Editing a minibinder against a bacterial four helix bundle protein

The target was a four helix bundle protein from bacteria.

Target sequence: MNKIRSYRDLEVYQRSYKLSVIVCTKIVFKLPAEEKFDLVDQLRRSSKAIPRLIAEGFGKKHQKKGFQKYLDDALAEDNETVVSLCHVRDIYSGYVNKDSVQKIIEEYEIIGKQIYKLKQSWDKFC

Starting binder sequence: SEAAMLEMLARKGQRYLDEGNYDVAYELGDFVFQAGFDPDDPDISPKSQETLKRVLKVYEDRQ

In silico complex, binder last:
Amino acid sequence: MNKIRSYRDLEVYQRSYKLSVIVCTKIVFKLPAEEKFDLVDQLRRSSKAIPRLIAEGFGKKHQKKGFQKYLDDALAEDNETVVSLCHVRDIYSGYVNKDSVQKIIEEYEIIGKQIYKLKQSWDKFC
Amino acid sequence: SEAAMLEMLARKGQRYLDEGNYDVAYELGDFVFQAGFDPDDPDISPKSQETLKRVLKVYEDRQ
Repeated sequence: MNKIRSYRDLEVYQRSYKLSVIVCTKIVFKLPAEEKFDLVDQLRRSSKAIPRLIAEGFGKKHQKKGFQKYLDDALAEDNETVVSLCHVRDIYSGYVNKDSVQKIIEEYEIIGKQIYKLKQSWDKFC
Repeated sequence: SEAAMLEMLARKGQRYLDEGNYDVAYELGDFVFQAGFDPDDPDISPKSQETLKRVLKVYEDRQ
């Protein structure tokens, strides 16, 4: 097993970063103009926040409760992203491929489980 | 410091291994891996490095 020295080596960072790029380059541009300052803006912000919060928390993981705070915030952003993507799937099925959006939702749900488990392990061992 | 935290985790890991509590050693190995801690951190003792590698191996063997 290779050692991990950077937030870039964390699986949860890599997965959330990759998905944020997909959301921002492939999904939000398919939404209608009335969503430009609503659902599009929300998705761009929330999806990008997840890897950012993980990276920021990684730099503070030696502090008591340092990383847990950022993991909590990242989980909240993950939940928000899932809800927003469910809206894309269910409201704008005529603009997007529903199966493609559903796969992205499932990937974000995996990320949420990873964040939650990491937070629980931090509470147990630290 | 991260080194102090790693030394603490190594002490917990050694206790779990000595007690034969491999379920908890597995959980600790998973945590060490997922949180990005380095078992080869040069600022911790070689004994602690070895212990962290042992708990990581318990985790890896169950993958």

All structures and changes in binding described here were computed from modelled interfaces, not measured.

1. The first variant paired Leu9Asn in the binder's first helix with Ala35Val in its second. Leu9 had rested against target Phe125, and Ala35 against target Trp122. The calculation strongly disfavored the pair, and the starting sequence remained the working design. No reliable binding arrangement emerged, so the contacts could not show which edit was responsible.

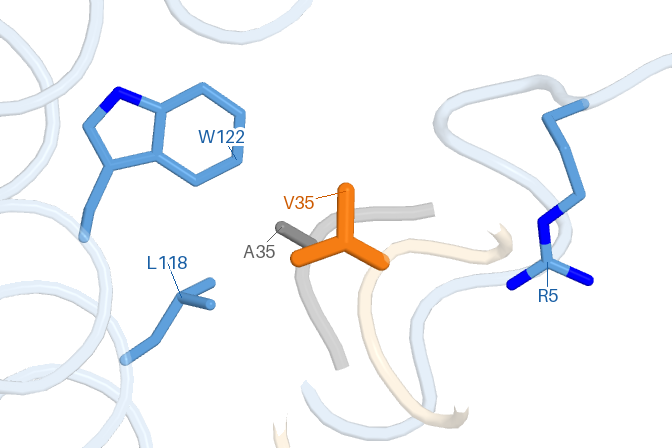
Ala35Val near target Arg5, Leu118 and Trp122, with the old side chain in gray, the new one in orange and target residues in blue. These views use one predicted model apiece and draw its polar contacts as dashes; only those that persist from model to model count as bonds in the text.

2. Next came Leu9Asn alone, again replacing the leucine against target Phe125. This was predicted to improve binding, and it became the working design. Asn9 still touched Phe125 and added a hydrogen bond to its backbone, which a leucine side chain cannot make. The binder also shifted, bringing its Phe33 to target Asn2 and its Gln34 to target Leu118 and Trp122, while losing links that included Glu2's salt bridge to target Lys61. The new bond and the repositioning may both have helped. By comparison, Val35 appeared to have been the liability in the first variant.

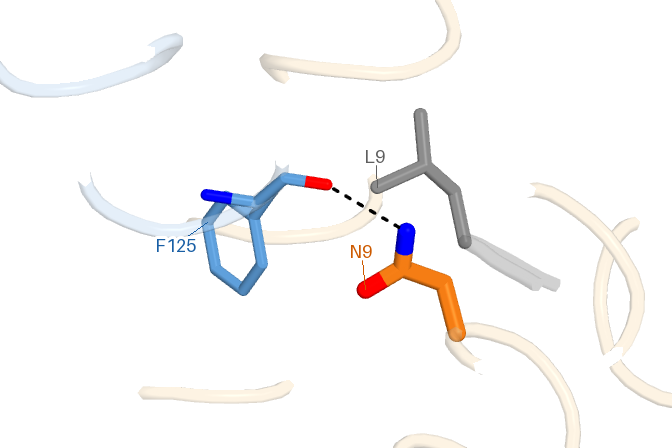
Leu9Asn beside target Phe125.

3. Phe31Tyr and Gln34Lys both changed the second helix. Phe31 had lain against target Trp122, Phe125 and Cys126, and Gln34 against target Leu118 and Trp122. The modelled interface improved, and both edits were carried forward. Tyr31 preserved the ring's contacts, while Lys34 kept its predecessor's partners and also reached target Leu10, although Asn9 no longer packed against target Phe125. Lysine's long hydrocarbon stem may have suited this nonpolar patch, but neither edit could be credited separately.

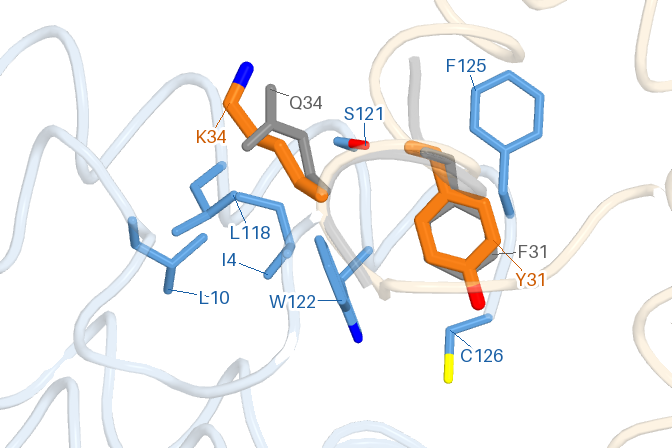
Gln34Lys and Phe31Tyr among target Leu10, Leu118, Trp122, Phe125 and Cys126.

4. Leu6Gln changed a first-helix residue that had no consistent contact with the target. The variant was expected to be a much weaker binder and was set aside. The model could not place it with confidence. Interface contacts did not explain this, though the leucine may have helped hold the binder's own helices together.

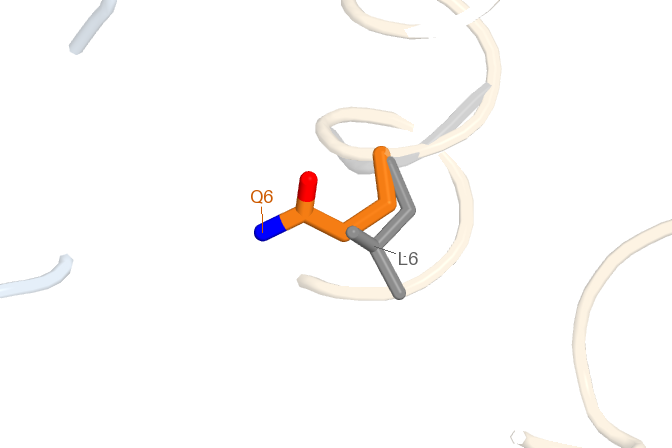
Leu6Gln overlaid on the earlier design's pose, with no target residue near enough to draw.

5. This variant combined Glu2Ala, Asp30Glu, Tyr31Ile and Glu60Arg. Glu2 and Asp30 had only grazed target His62 and Ser121, respectively. Tyr31 had covered target Trp122, Phe125 and Cys126, and Glu60 had touched target Met1. The set was predicted to be severely damaging and was dropped. No dependable complex was found. Replacing a broad ring with a short, branched isoleucine was a plausible cause, but the other edits could have contributed.

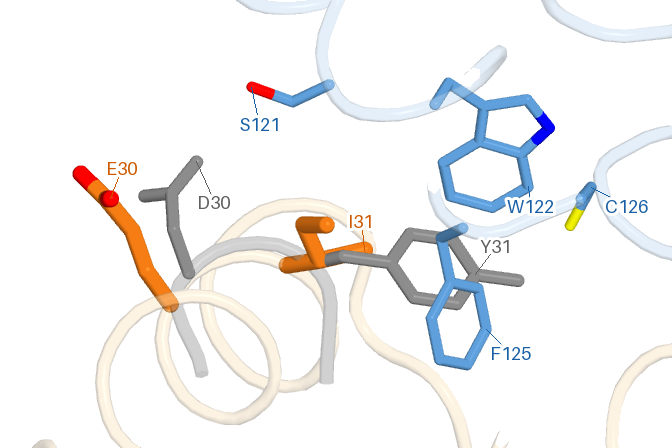
Tyr31Ile and Asp30Glu near target Ser121, Trp122, Phe125 and Cys126.

6. Tyr26Pro, Tyr31Phe, Phe37Leu and Tyr59Met were tried together. Tyr26 had brushed target Lys117, and Tyr31 had sat on target Trp122, Phe125 and Cys126. Phe37, in a loop, had met target His62, and Tyr59, in the third helix, target Met1. The modelled interface deteriorated sharply, so none was kept. Phe31 and Met59 retained the old contacts, but Leu37 scarcely reached His62 and Pro26 had no stable partner. Proline lacks a backbone amide hydrogen and may have distorted the second helix.

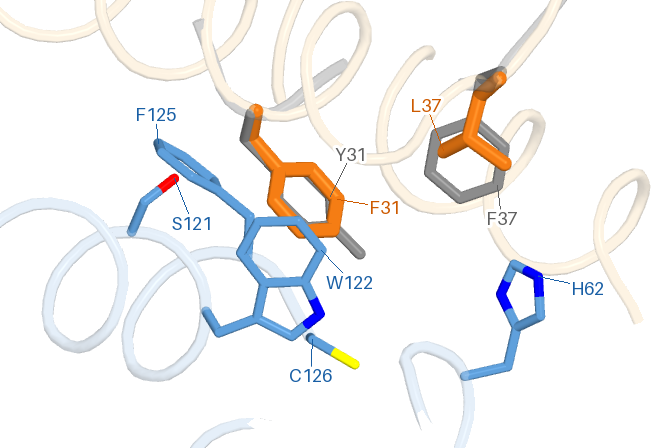
Tyr31Phe and Phe37Leu with target His62, Trp122, Phe125 and Cys126.

7. The next edits were Glu27Gln, Leu28Tyr, Gly36Pro and Phe37Trp. Glu27 had formed a salt bridge with target Lys124 and, like Leu28, leaned on target Phe125. In the loop, Gly36 had skimmed target Ile4 and Phe37 had touched target His62. This variant was heavily disfavored by the calculation and discarded. Its placement was uncertain. Lost charge pairing, crowding by larger rings and a stiffened loop were all possible reasons.

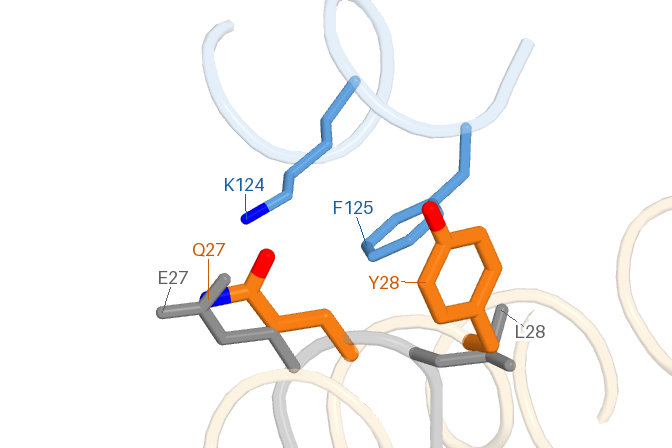
Glu27Gln and Leu28Tyr by target Lys124 and Phe125, overlaid on the earlier pose.

8. Glu27Met was paired with Ala35Glu. Glu27 had engaged target Lys124 and Phe125, while Ala35 had touched target Trp122 and made a backbone hydrogen bond to target Lys61. The pair was predicted to impair binding greatly, and the working design stood. No trustworthy pose remained. Methionine could not form the salt bridge, and glutamate may have put a charge in a cramped spot beside the tryptophan.

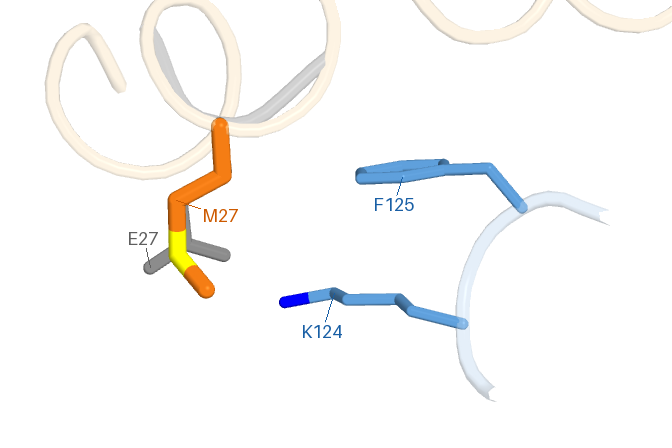
Glu27Met near target Lys124 and Phe125, overlaid on the earlier pose.

9. Ala35Val was then tried alone, at the alanine contacting target Trp122 and Lys61. It was predicted to be tolerated, with essentially no change, and was not adopted. Val35 kept both the packing and the backbone hydrogen bond. Binder Glu2 engaged target His62 as Phe37 let go of it, and binder Met5 met target Cys126. The contrast with the first variant suggested that valine's effect depended on its surroundings, which now included Tyr31 and Lys34.

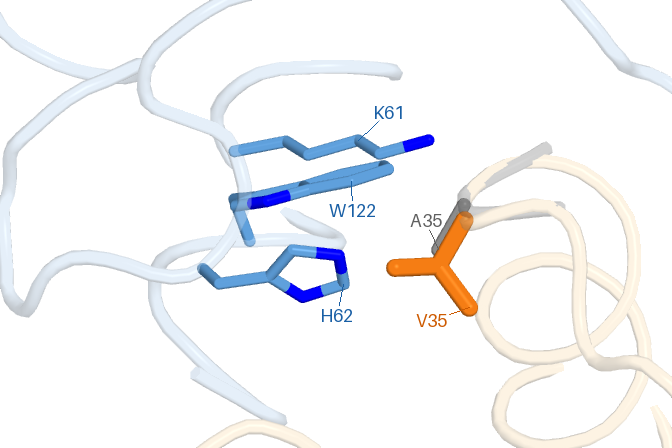
Ala35Val beside target Lys61, His62 and Trp122.

10. Here Ala35Val came with Phe37Tyr, Tyr59Glu and Glu60Tyr. Ala35 had contacted target Trp122 and Lys61, Phe37 had met target His62, and Tyr59 and Glu60 had both touched target Met1. A far weaker binder was expected, and the edits were abandoned. The model found no convincing way to seat it. Since valine alone had been tolerated, suspicion fell on the other edits or the combination.

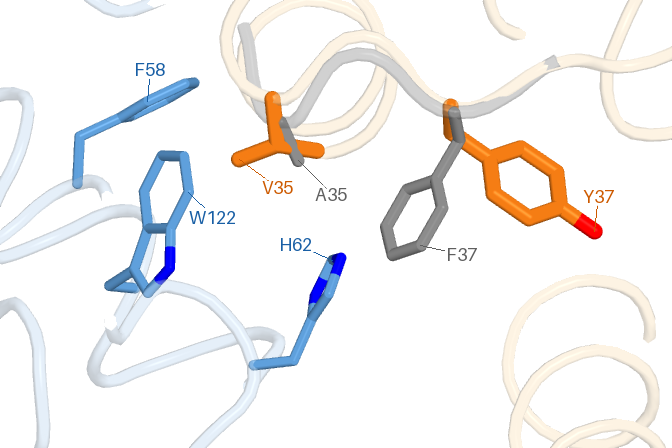
Ala35Val and Phe37Tyr near target Phe58, His62 and Trp122, overlaid on the earlier pose.

11. Leu28Lys altered the second-helix leucine that lay against target Phe125. The calculation disfavored it by a wide margin, so the leucine stayed. The complex could no longer be modelled with confidence. A charge was probably costly where a compact, nonpolar side chain had met the aromatic ring.

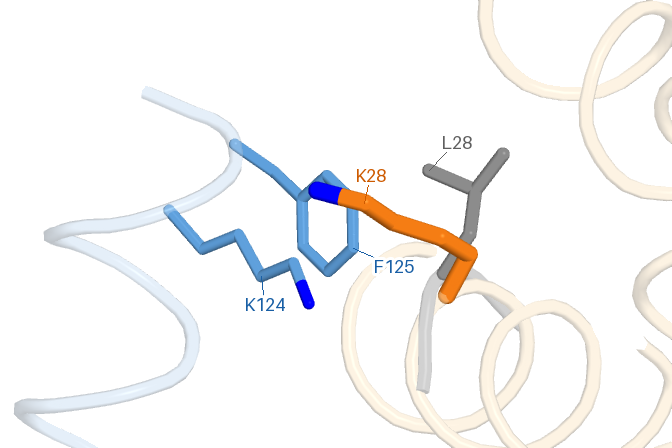
Leu28Lys near target Lys124 and Phe125, overlaid on the earlier pose.

12. Tyr31Met replaced the ring nestled against target Trp122, Phe125 and Cys126. The modelled interface deteriorated greatly, and tyrosine was retained. Met31 actually kept those partners and added target Ser121, and binder Glu2 regained its salt bridge to target Lys61. However, the binder shifted, and Lys34 lost its hold on target Leu10, Leu118 and Trp122. A flexible chain apparently could not position the helix as the rigid ring had.

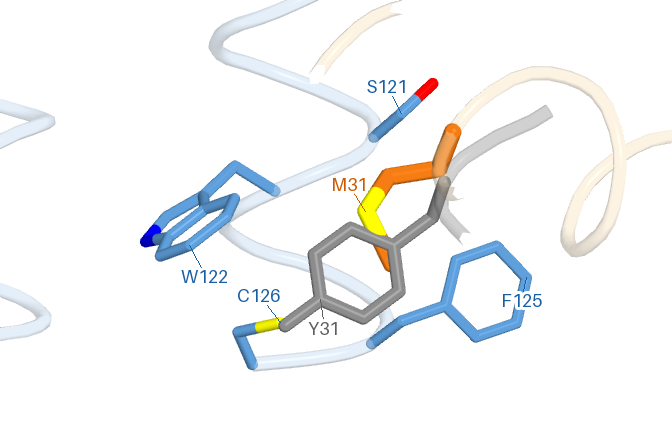
Tyr31Met against target Ser121, Trp122, Phe125 and Cys126.

13. The binder next received Glu2Asn, Lys34Leu, Gly36Trp and Glu60Leu. Glu2 and Gly36 had made glancing contact with target His62 and Ile4, respectively. Lys34 had stretched across target Leu10, Leu118 and Trp122, and Glu60 had touched target Met1. The combination was predicted to be very damaging and went no further. With no reliable pose, the cause stayed open. Leucine may have lacked lysine's reach, or tryptophan may not have fitted the glycine's place.

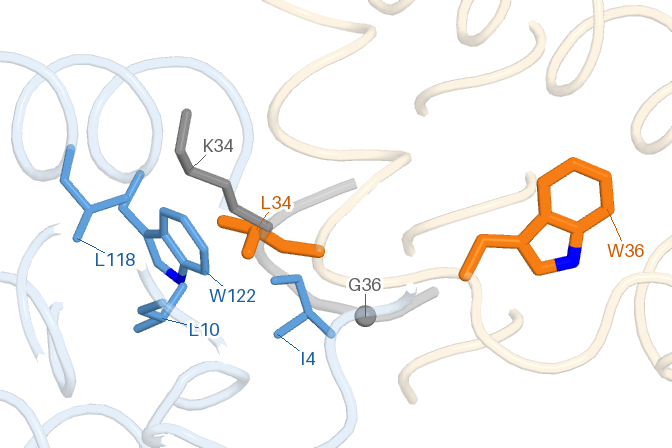
Lys34Leu and Gly36Trp near target Ile4, Leu10, Leu118 and Trp122, overlaid on the earlier pose.

14. Val24Glu, Phe33Tyr, Ala35Val and Asp41Asn were made together. Val24 had lightly brushed target Lys124 and Phe125, and Phe33 had lain along target Met1, Asn2 and Ile4. Ala35 had contacted target Trp122 and Lys61, while the loop residue Asp41 had no regular partner. The calculation favored this variant, and it became the working design. Glu24 formed a salt bridge with Lys124, and Tyr33 kept the ring's packing while hydrogen bonding to target Asn2, including its backbone. Val35 preserved the alanine's contacts, and Asn41 stayed clear of the target. Elsewhere, binder Asn9 packed on target Phe125 again, and Glu2 displaced Phe37 as the partner of target His62. The new polar bonds offered the likeliest explanation, though neither Glu24 nor Tyr33 was introduced alone.

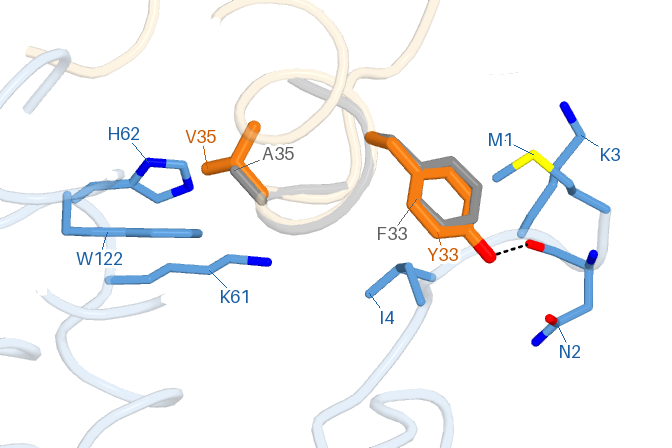
Phe33Tyr and Ala35Val with target Met1, Asn2, Ile4, Lys61 and Trp122.

15. Leu28Glu revisited the leucine adjoining target Phe125. Binding was predicted to be badly impaired, and the edit was rejected. Once again, no credible pose was obtained. With both charge signs now disfavored, this position seemed to need nonpolar packing, whether against Phe125 or within the binder.

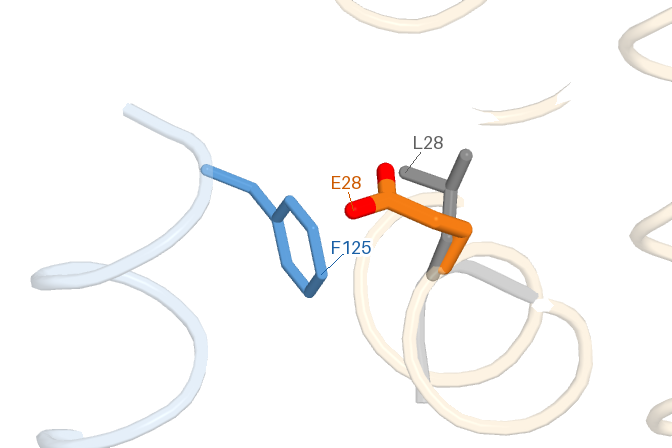
Leu28Glu beside target Phe125, overlaid on the earlier pose.

16. Tyr33Arg changed the residue that covered target Met1, Asn2 and Ile4 and hydrogen bonded to Asn2. The variant was expected to be a much weaker binder and was not taken forward. Arg33 still reached Met1, Ile4 and the Asn2 backbone, but lost the packing and the other hydrogen bond with Asn2. Binder Lys34 left target Leu118 and Val35 lost its bond to target Lys61, although binder Lys12 gained one to the backbone of target Lys124. The flat ring had probably steadied neighboring contacts as well as its own.

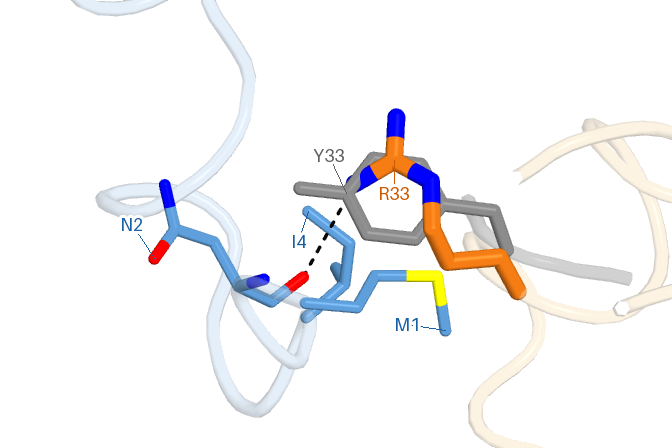
Tyr33Arg alongside target Met1, Asn2 and Ile4.

17. Tyr31His was combined with Glu60Trp. Tyr31 had packed against target Trp122, Phe125 and Cys126, and Glu60 against target Met1. The calculation strongly disfavored the pair, leaving the working design unchanged. The binder's position was unresolved. Histidine's smaller, more polar ring may have matched the patch poorly, but the bulky tryptophan could also have been responsible.

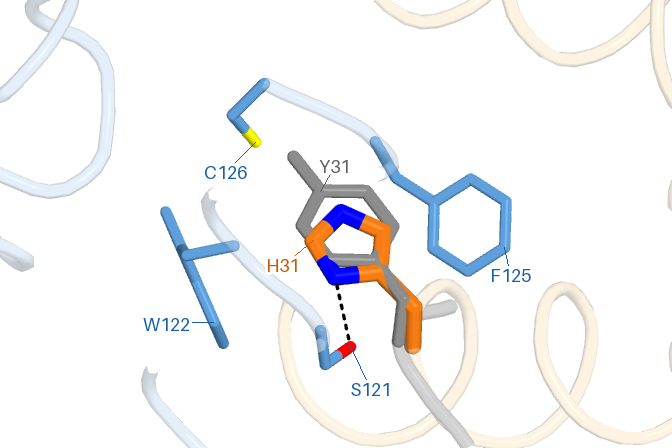
Tyr31His near target Ser121, Trp122, Phe125 and Cys126.

The best design overall was variant 14, which carried Leu9Asn, Val24Glu, Phe31Tyr, Phe33Tyr, Gln34Lys, Ala35Val and Asp41Asn. It was expected to be a far stronger binder than the starting sequence, and its interface was modelled with confidence.

Final binder sequence: SEAAMLEMNARKGQRYLDEGNYDEAYELGDYVYKVGFDPDNPDISPKSQETLKRVLKVYEDRQ

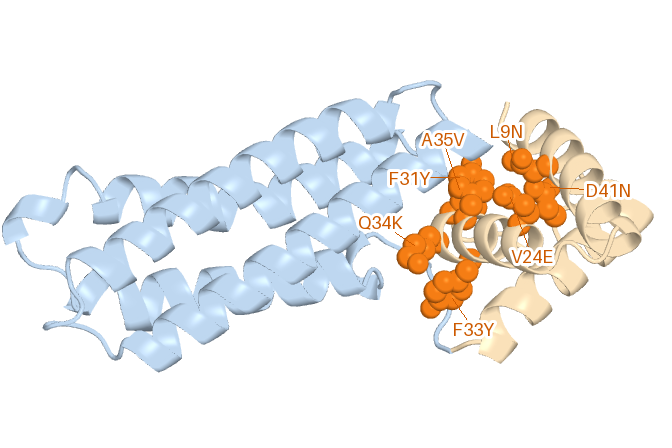
The whole final complex, with the target in pale blue, the binder in pale orange and side chains that differ from the start as orange spheres.

The predictions favored a binder whose second helix covered the target's aromatic Trp122 and Phe125. That meant a nonpolar leucine at binder position 28, a large aromatic ring at 31, and a long side chain such as lysine at 34, reaching target Leu10 and Leu118. Position 35 accepted alanine or, in the later designs, valine, with its backbone bonded to target Lys61.

Around that center, the favored designs had well-placed polar groups: asparagine at 9 for the backbone of target Phe125, glutamates at 24 and 27 for target Lys124, and tyrosine at 33 to pack and hydrogen bond along the start of the target chain. Binder Glu2 and Met5 added contacts with target His62 and Cys126, and Tyr59, Glu60 and Gln63 with target Met1, though their individual worth was untested.

The clearest things to avoid, according to the predictions, were a charge of either sign at 28, methionine at 31, arginine at 33, and glutamine in place of Leu6, even though that leucine lay off the interface. Proline in the second helix, bulky or rigid replacements for Gly36, and loss of the charge at 27 also looked risky, but these appeared only alongside other edits.